The target was a YbaB/EbfC family DNA-binding protein from Peptidiphaga gingivicola.

Target sequence: MFEDFSGADSARRHLDAQIAAAEAKLQRAKELETKVRNLKGSASSRRGEVSVTVDSSGGLSDLKLTDAATVMTASDLAGLILETFHKAHRKVTESYVDIVNDEFGKDSPTARAAADEAWGRVTTDVADEDDNKKAVSNLWRRR

Starting minibinder sequence: MEIAELLFELFKRRTGSPSLYPLAYNNFENALRSLGGDEDELSEDELLDMALQAFIQARLRSRR

All structures and changes in binding described here were computational predictions, not measured results.

The first candidate, L42E+R59K, was strongly disfavored by the calculation relative to the starting design, which remained the reference. Binder Leu42 had rested against target Pro109, and binder Arg59 had formed a salt bridge with target Glu33. The candidate could not be placed reliably, so its contacts were unknown. Lysine kept the positive charge, making the replacement of a nonpolar leucine with glutamate the more drastic chemical change.

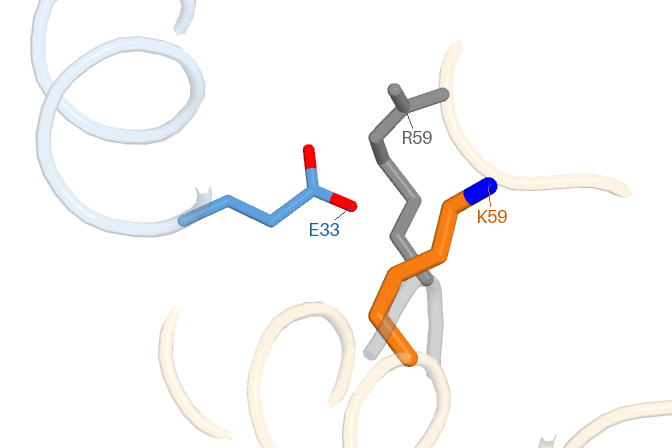
R59K beside target Glu33, with the old side chain in gray, the new one in orange and target residues in blue. Each close-up shows one of several predicted models, with close polar atoms joined by dashes; the discussion ignores those that don't recur across predictions.

With D49P+Q57Y, predicted affinity fell sharply, and again no trustworthy pose emerged. In the reference, binder Asp49 paired with target Lys25 and lay against Phe104 and Thr110, while binder Gln57 hydrogen-bonded to target Glu117. Proline removed a charge and may have distorted the binder's third helix, though the tyrosine could also have contributed.

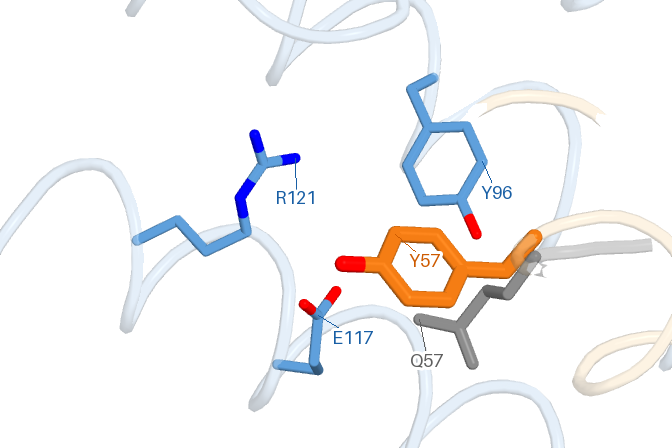
Q57Y near target Tyr96, Glu117 and Arg121, with the variant overlaid on the earlier design's pose.

Q53F+L60V produced a large increase in predicted affinity and became the reference. Binder Gln53 had hydrogen-bonded to target Tyr96 amid Phe104, Thr110 and Ala114. Phenylalanine contacted all of these and also reached target Leu32 and Val100, while binder Gln57 took over hydrogen bonding to Tyr96. At binder position 60, valine kept leucine's contacts with target Val36 and Arg37 but not Glu33. An aromatic ring filling a largely hydrophobic pocket was the likeliest explanation, although neither substitution was tested alone.

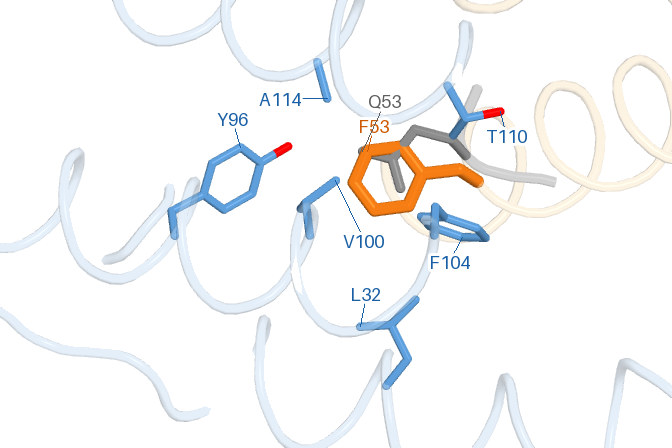
Q53F among target Leu32, Tyr96, Val100, Phe104, Thr110 and Ala114.

The calculation heavily disfavored E44H+V60E. Binder His44 hydrogen-bonded to target Gln18, which Glu44 had only grazed in the reference. Binder Glu60 kept valine's contacts and added a salt bridge with target Arg37, but brought its charge close to target Glu33, and binder Gln57 lost its bond to target Tyr96. Repulsion and the cost of stripping water from a carboxylate may have outweighed the new interactions.

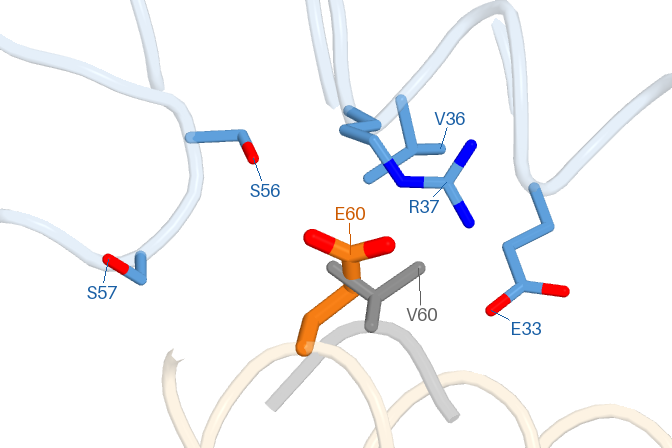
V60E with target Glu33, Val36, Arg37, Ser56 and Ser57.

R14Q+M50L left predicted affinity essentially unchanged and was not kept. Binder Gln14 still lay against target Leu26 but lacked arginine's salt bridge with Glu23. Binder Leu50 packed against target Thr110 where methionine had packed against Pro109, and the backbone hydrogen bond to Thr110 survived. The bond from binder Gln57 to target Tyr96 disappeared, so neither it nor the Arg14 bridge seemed indispensable.

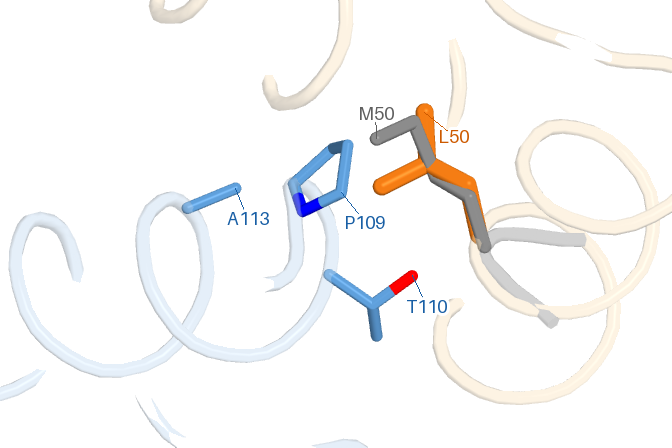
M50L beside target Pro109, Thr110 and Ala113.

Predicted affinity dropped steeply for E2A+L42N. Binder Glu2 had only brushed target Gln18, and alanine made no lasting contact. Binder Asn42 largely withdrew from target Pro109, while binder Leu35 lost its packing against Pro109 and Arg112 and binder Val60 left target Arg37. Together with the earlier glutamate at position 42, this suggested that a polar side chain there undermined a nonpolar patch over the proline.

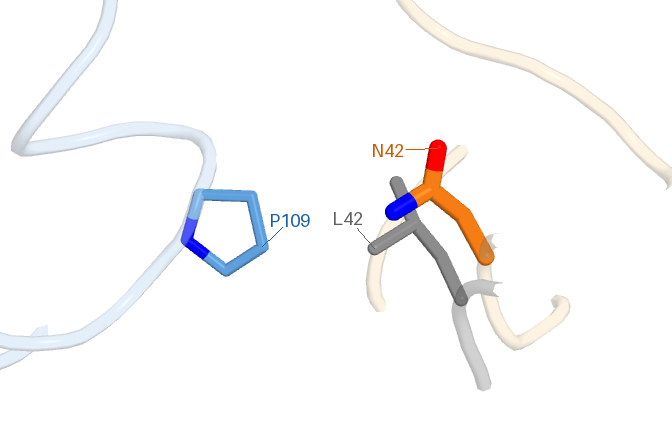
L42N next to target Pro109.

R13E+E46S was disfavored by the calculation. Binder Arg13 had lain against target Ile19 and Glu23, whereas glutamate held no contact, plausibly because it faced another acid. Binder Ser46 still touched target Pro109, as Glu46 had, but binder Met50 shifted from Pro109 to Thr110 and binder Leu10 lost target Leu26. Either substitution could have been responsible.

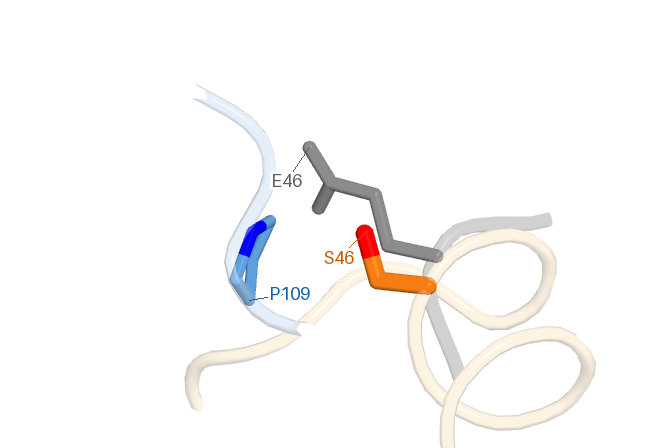
E46S next to target Pro109.

For E44Q+L52R, predicted affinity decreased. Binder position 44 lost its faint contacts with target His14 and Gln18. Binder Leu52 had packed against target Lys25 and Leu26; arginine gave up Leu26, reached Ala29 and Phe104, hydrogen-bonded to the Lys25 backbone and formed a salt bridge with Glu103. The longer reach brought no net benefit, perhaps because a charged group was costly in a place suited to leucine.

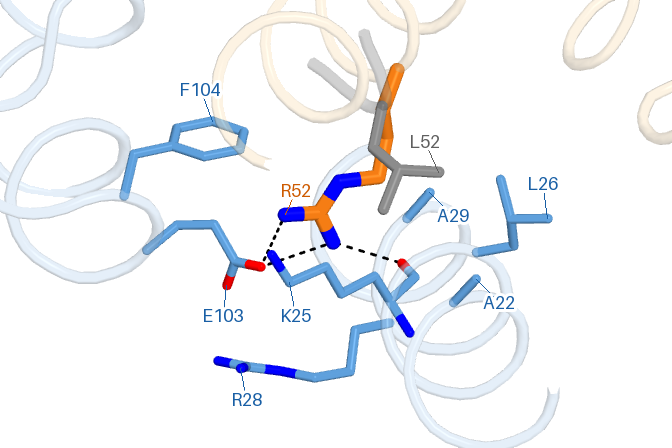
L52R among target Ala22, Lys25, Leu26, Arg28, Ala29, Glu103 and Phe104.

The calculation also disfavored R14Y+V60W. Binder Tyr14 stayed on target Leu26 and traded the Glu23 salt bridge for packing against Lys30 and a hydrogen bond to Glu33. Binder Trp60 kept target Val36, left Arg37, reached Tyr96 and hydrogen-bonded to Ser56 and Ser57. Meanwhile, binder Leu10 lost target Leu26 and binder Gln57 lost its bond to target Tyr96, so the bulky rings may have unsettled the existing fit.

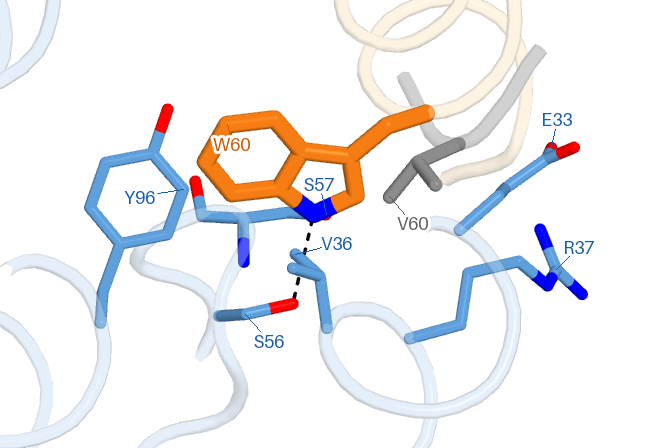
V60W with target Glu33, Val36, Arg37, Ser56, Ser57 and Tyr96.

L48Y+V60N lowered predicted affinity. Binder Tyr48 packed against target Lys25 just as leucine had, finding no new partner. Binder Asn60 retained target Arg37 but lost Val36, and binder Leu10 again came off target Leu26. A polar amide was probably a poorer match than valine for the nonpolar Val36 side chain.

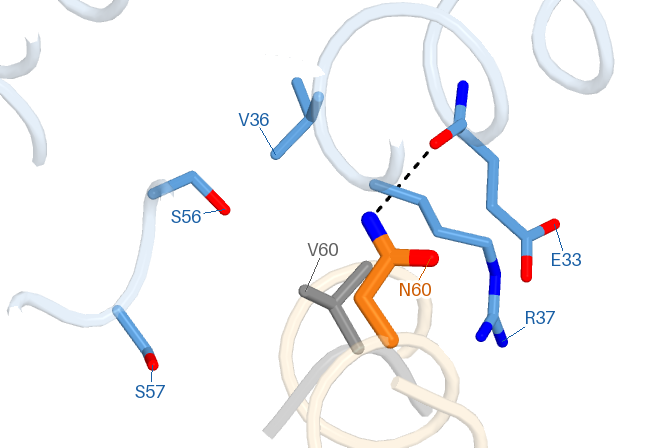
V60N with target Glu33, Val36, Arg37, Ser56 and Ser57.

A decrease in predicted affinity followed V60P+R61T. Neither new residue stayed in touch with the target, which cost the packing of binder Val60 against target Val36 and Arg37 and the salt bridge from binder Arg61 to target Glu117. Binder Phe53 and Gln57 also lost target Tyr96. Proline, which cannot donate a backbone hydrogen bond, may have frayed the end of the third helix.

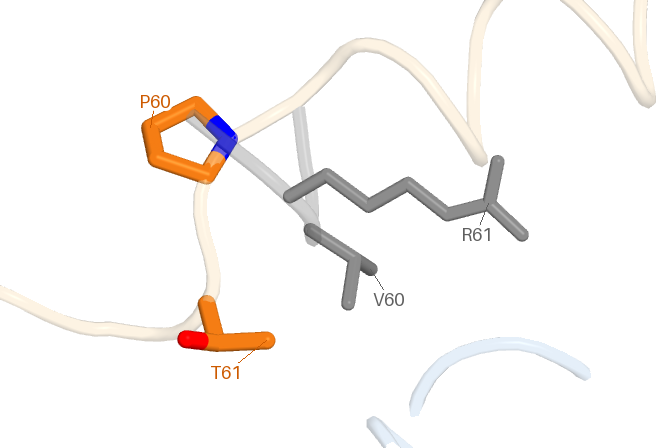
V60P+R61T, with the old binder overlaid on the new pose and no target residue near enough to draw.

S34R+R63S was favored by the calculation and became the new reference. Binder Ser34, in the second helix, had scarcely reached target Ala113; arginine extended along Asp116 and Glu117 and formed a salt bridge with Asp116. Binder Arg63 had pressed against the like-charged target Arg37, whereas serine hydrogen-bonded to it. Both substitutions improved the match of charges, so either or both could explain the gain.

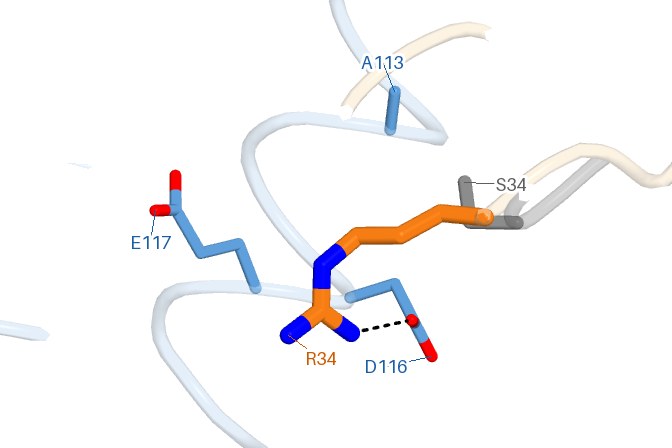
S34R beside target Ala113, Asp116 and Glu117.

Against this reference, L10A+R59K reduced predicted affinity. Binder Lys59 preserved the salt bridge with target Glu33 and escaped arginine's proximity to target Arg37. Binder Ala10, however, no longer reached target Ala22, and neighboring binder residues Leu6, Arg13 and Arg14 lost contacts with target Ile19, Glu23 and Leu26, respectively. This pattern suggested that shortening Leu10 loosened the first helix.

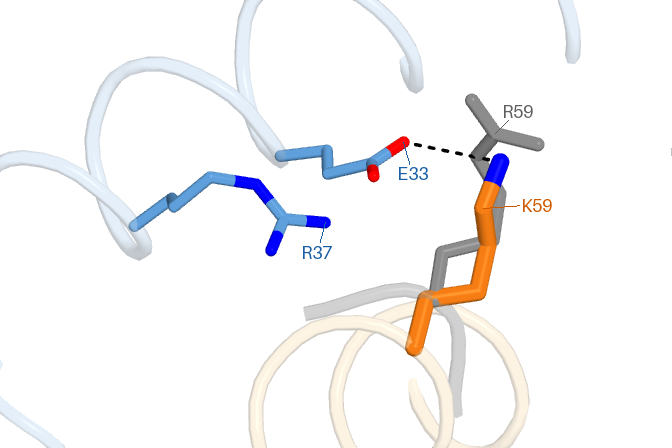
R59K near target Glu33 and Arg37.

L6E+M50L was likewise disfavored. Binder Leu6 had covered target Ile19 and Ala22, but glutamate made no stable contact, and binder Leu10 and Phe55 lost target Ala22 and Leu26, respectively. Binder Leu50 again moved its packing from target Pro109 to Thr110 while keeping the backbone bond. Since M50L had been tolerated in an earlier pairing, placing a charge at a hydrophobic contact was the more probable cause.

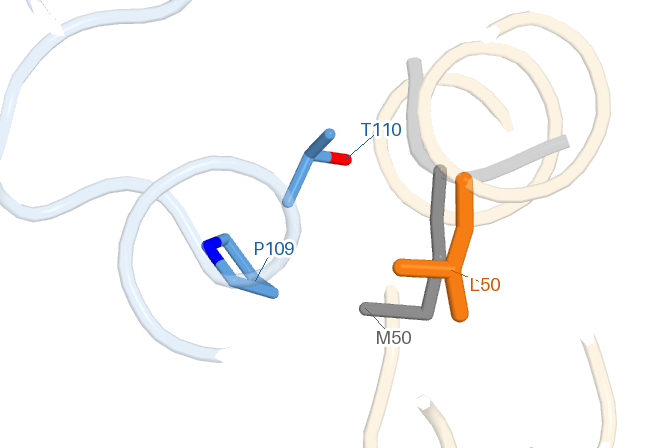
M50L beside target Pro109 and Thr110.

R61N+R64K made little difference to predicted affinity, and the reference stood. Binder Asn61 only skimmed target Ser57, giving up both arginine's attraction to target Glu117 and its repulsion from Arg121, effects that may have canceled. Binder Lys64 maintained the salt bridge with target Asp55 and added a hydrogen bond to Ser57.

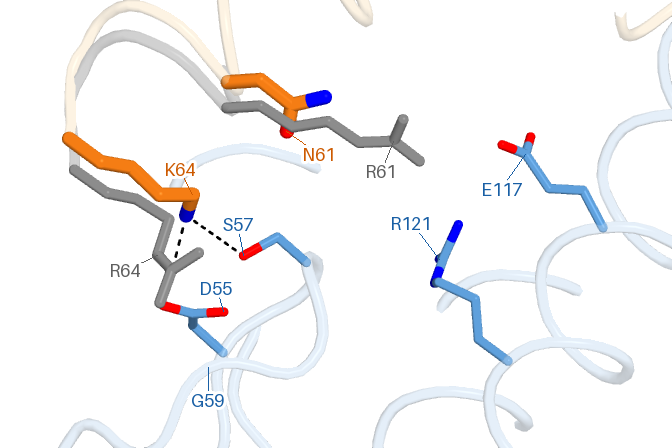
R64K and R61N with target Asp55, Ser57, Gly59, Glu117 and Arg121.

The calculation was about neutral toward A31S+L42F, which was not carried forward. Binder Ser31, like alanine, hardly met target Ala113, and binder Phe42 took over leucine's packing against target Pro109. The salt bridge between binder Arg64 and target Asp55 lapsed without an evident net cost. In contrast to the glutamate and asparagine candidates, this one suggested that position 42 could vary in shape if it stayed hydrophobic.

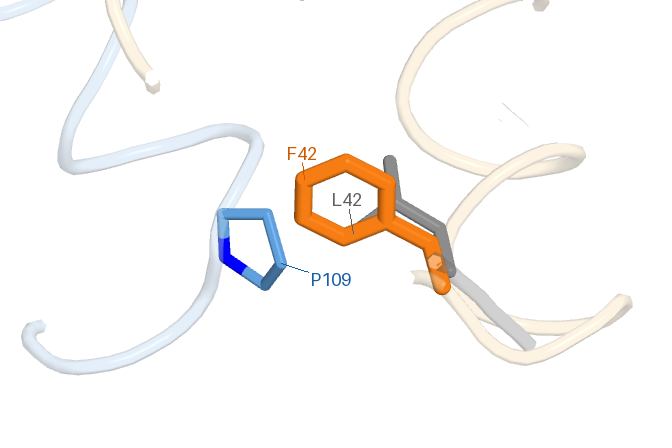
L42F next to target Pro109.

With L6H+V60I, predicted affinity declined. Binder His6 abandoned leucine's contacts with target Ile19 and Ala22, as glutamate had. Binder Ile60 kept target Val36 but exchanged Arg37 for Glu33. Elsewhere, binder Phe55 lost target Leu26 and binder Gln57 lost its bond to target Tyr96. The result was consistent with a need for nonpolar packing at position 6, although the larger residue at 60 may have played a part.

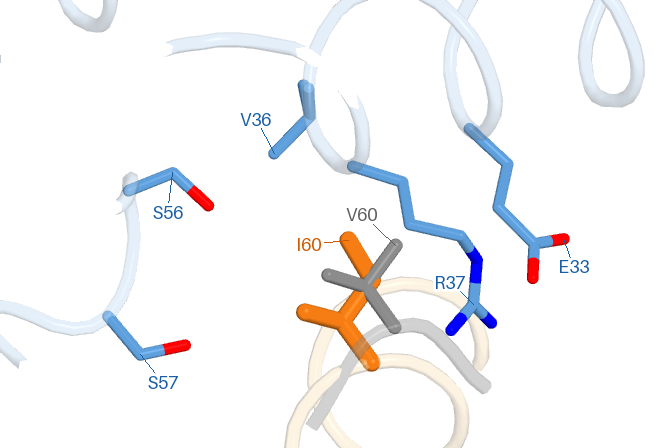
V60I with target Glu33, Val36, Arg37, Ser56 and Ser57.

A31Q+E46M was strongly disfavored by the calculation. Binder Gln31 made fuller contact with target Ala113 than alanine had, and binder Met46 touched target Pro109 as glutamate had. Binder Leu6, Met50 and Phe55 lost target Ile19, Pro109 and Leu26, respectively, but other contacts formed, including one from binder Arg34 to target Ala113. These shifts did not readily explain so large a decrease.

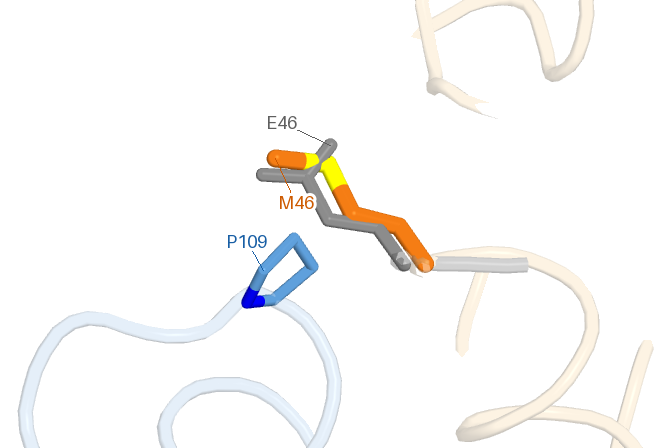
E46M next to target Pro109.

Predicted affinity held roughly steady with L35M+S63N, so the reference was retained. Binder Met35 kept leucine's packing against target Pro109 and Ala113, though not Arg112, and binder Asn63 hydrogen-bonded to target Arg37 as serine had. The bridge from binder Arg64 to target Asp55 again dropped out. Each substitution preserved the basic chemistry of its position, which probably explained the tolerance.

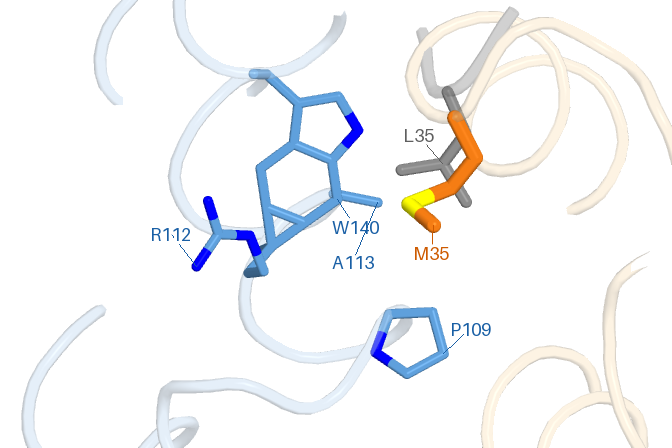
L35M with target Pro109, Arg112, Ala113 and Trp140.

The best design overall therefore combined Q53F+L60V with S34R+R63S. Its predicted affinity was far above that of the starting design, and its interface was modelled with confidence.

Final sequence: MEIAELLFELFKRRTGSPSLYPLAYNNFENALRRLGGDEDELSEDELLDMALFAFIQARVRSSR

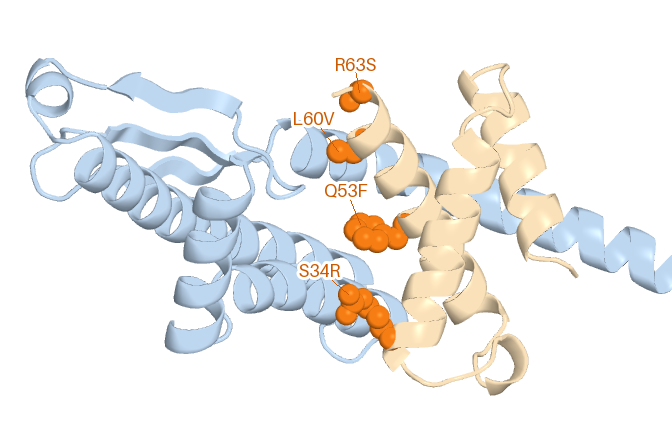
The whole final complex, with the target in pale blue, the binder in pale orange and the side chains that differ from the start as orange spheres.

Because substitutions came in pairs, preferences at individual positions remained inferences. The predictions favored a hydrophobic center on the binder's third helix, with Phe53 in the pocket lined by target Leu32, Tyr96, Val100 and Phe104, Leu52 against target Lys25 and Leu26, and a compact valine at 60 against target Val36. On the flanks, they favored leucines at binder positions 6 and 10 over target Ile19 and Ala22, and hydrophobic side chains at binder positions 35, 42 and 50 around target Pro109 and Thr110.

Around that packing, the favored design matched the target's charges. Binder Arg34, Arg13 and Arg59 met target Asp116, Glu23 and Glu33, respectively, binder Asp45 and Asp49 met target Lys25, and a neutral hydrogen-bonding residue at binder position 63 faced target Arg37. Binder positions 14, 61 and 64 appeared more forgiving.

The predictions argued against proline in the third helix, polar or charged residues at binder positions 6, 42, 52 and 60, extra bulk at 60, shortening Leu10 and reversing the charge at 13. Both candidates that replaced binder Glu46 were also disfavored, for unclear reasons. New salt bridges and hydrogen bonds were favored only when they left the hydrophobic packing intact, and did not by themselves guarantee higher predicted affinity.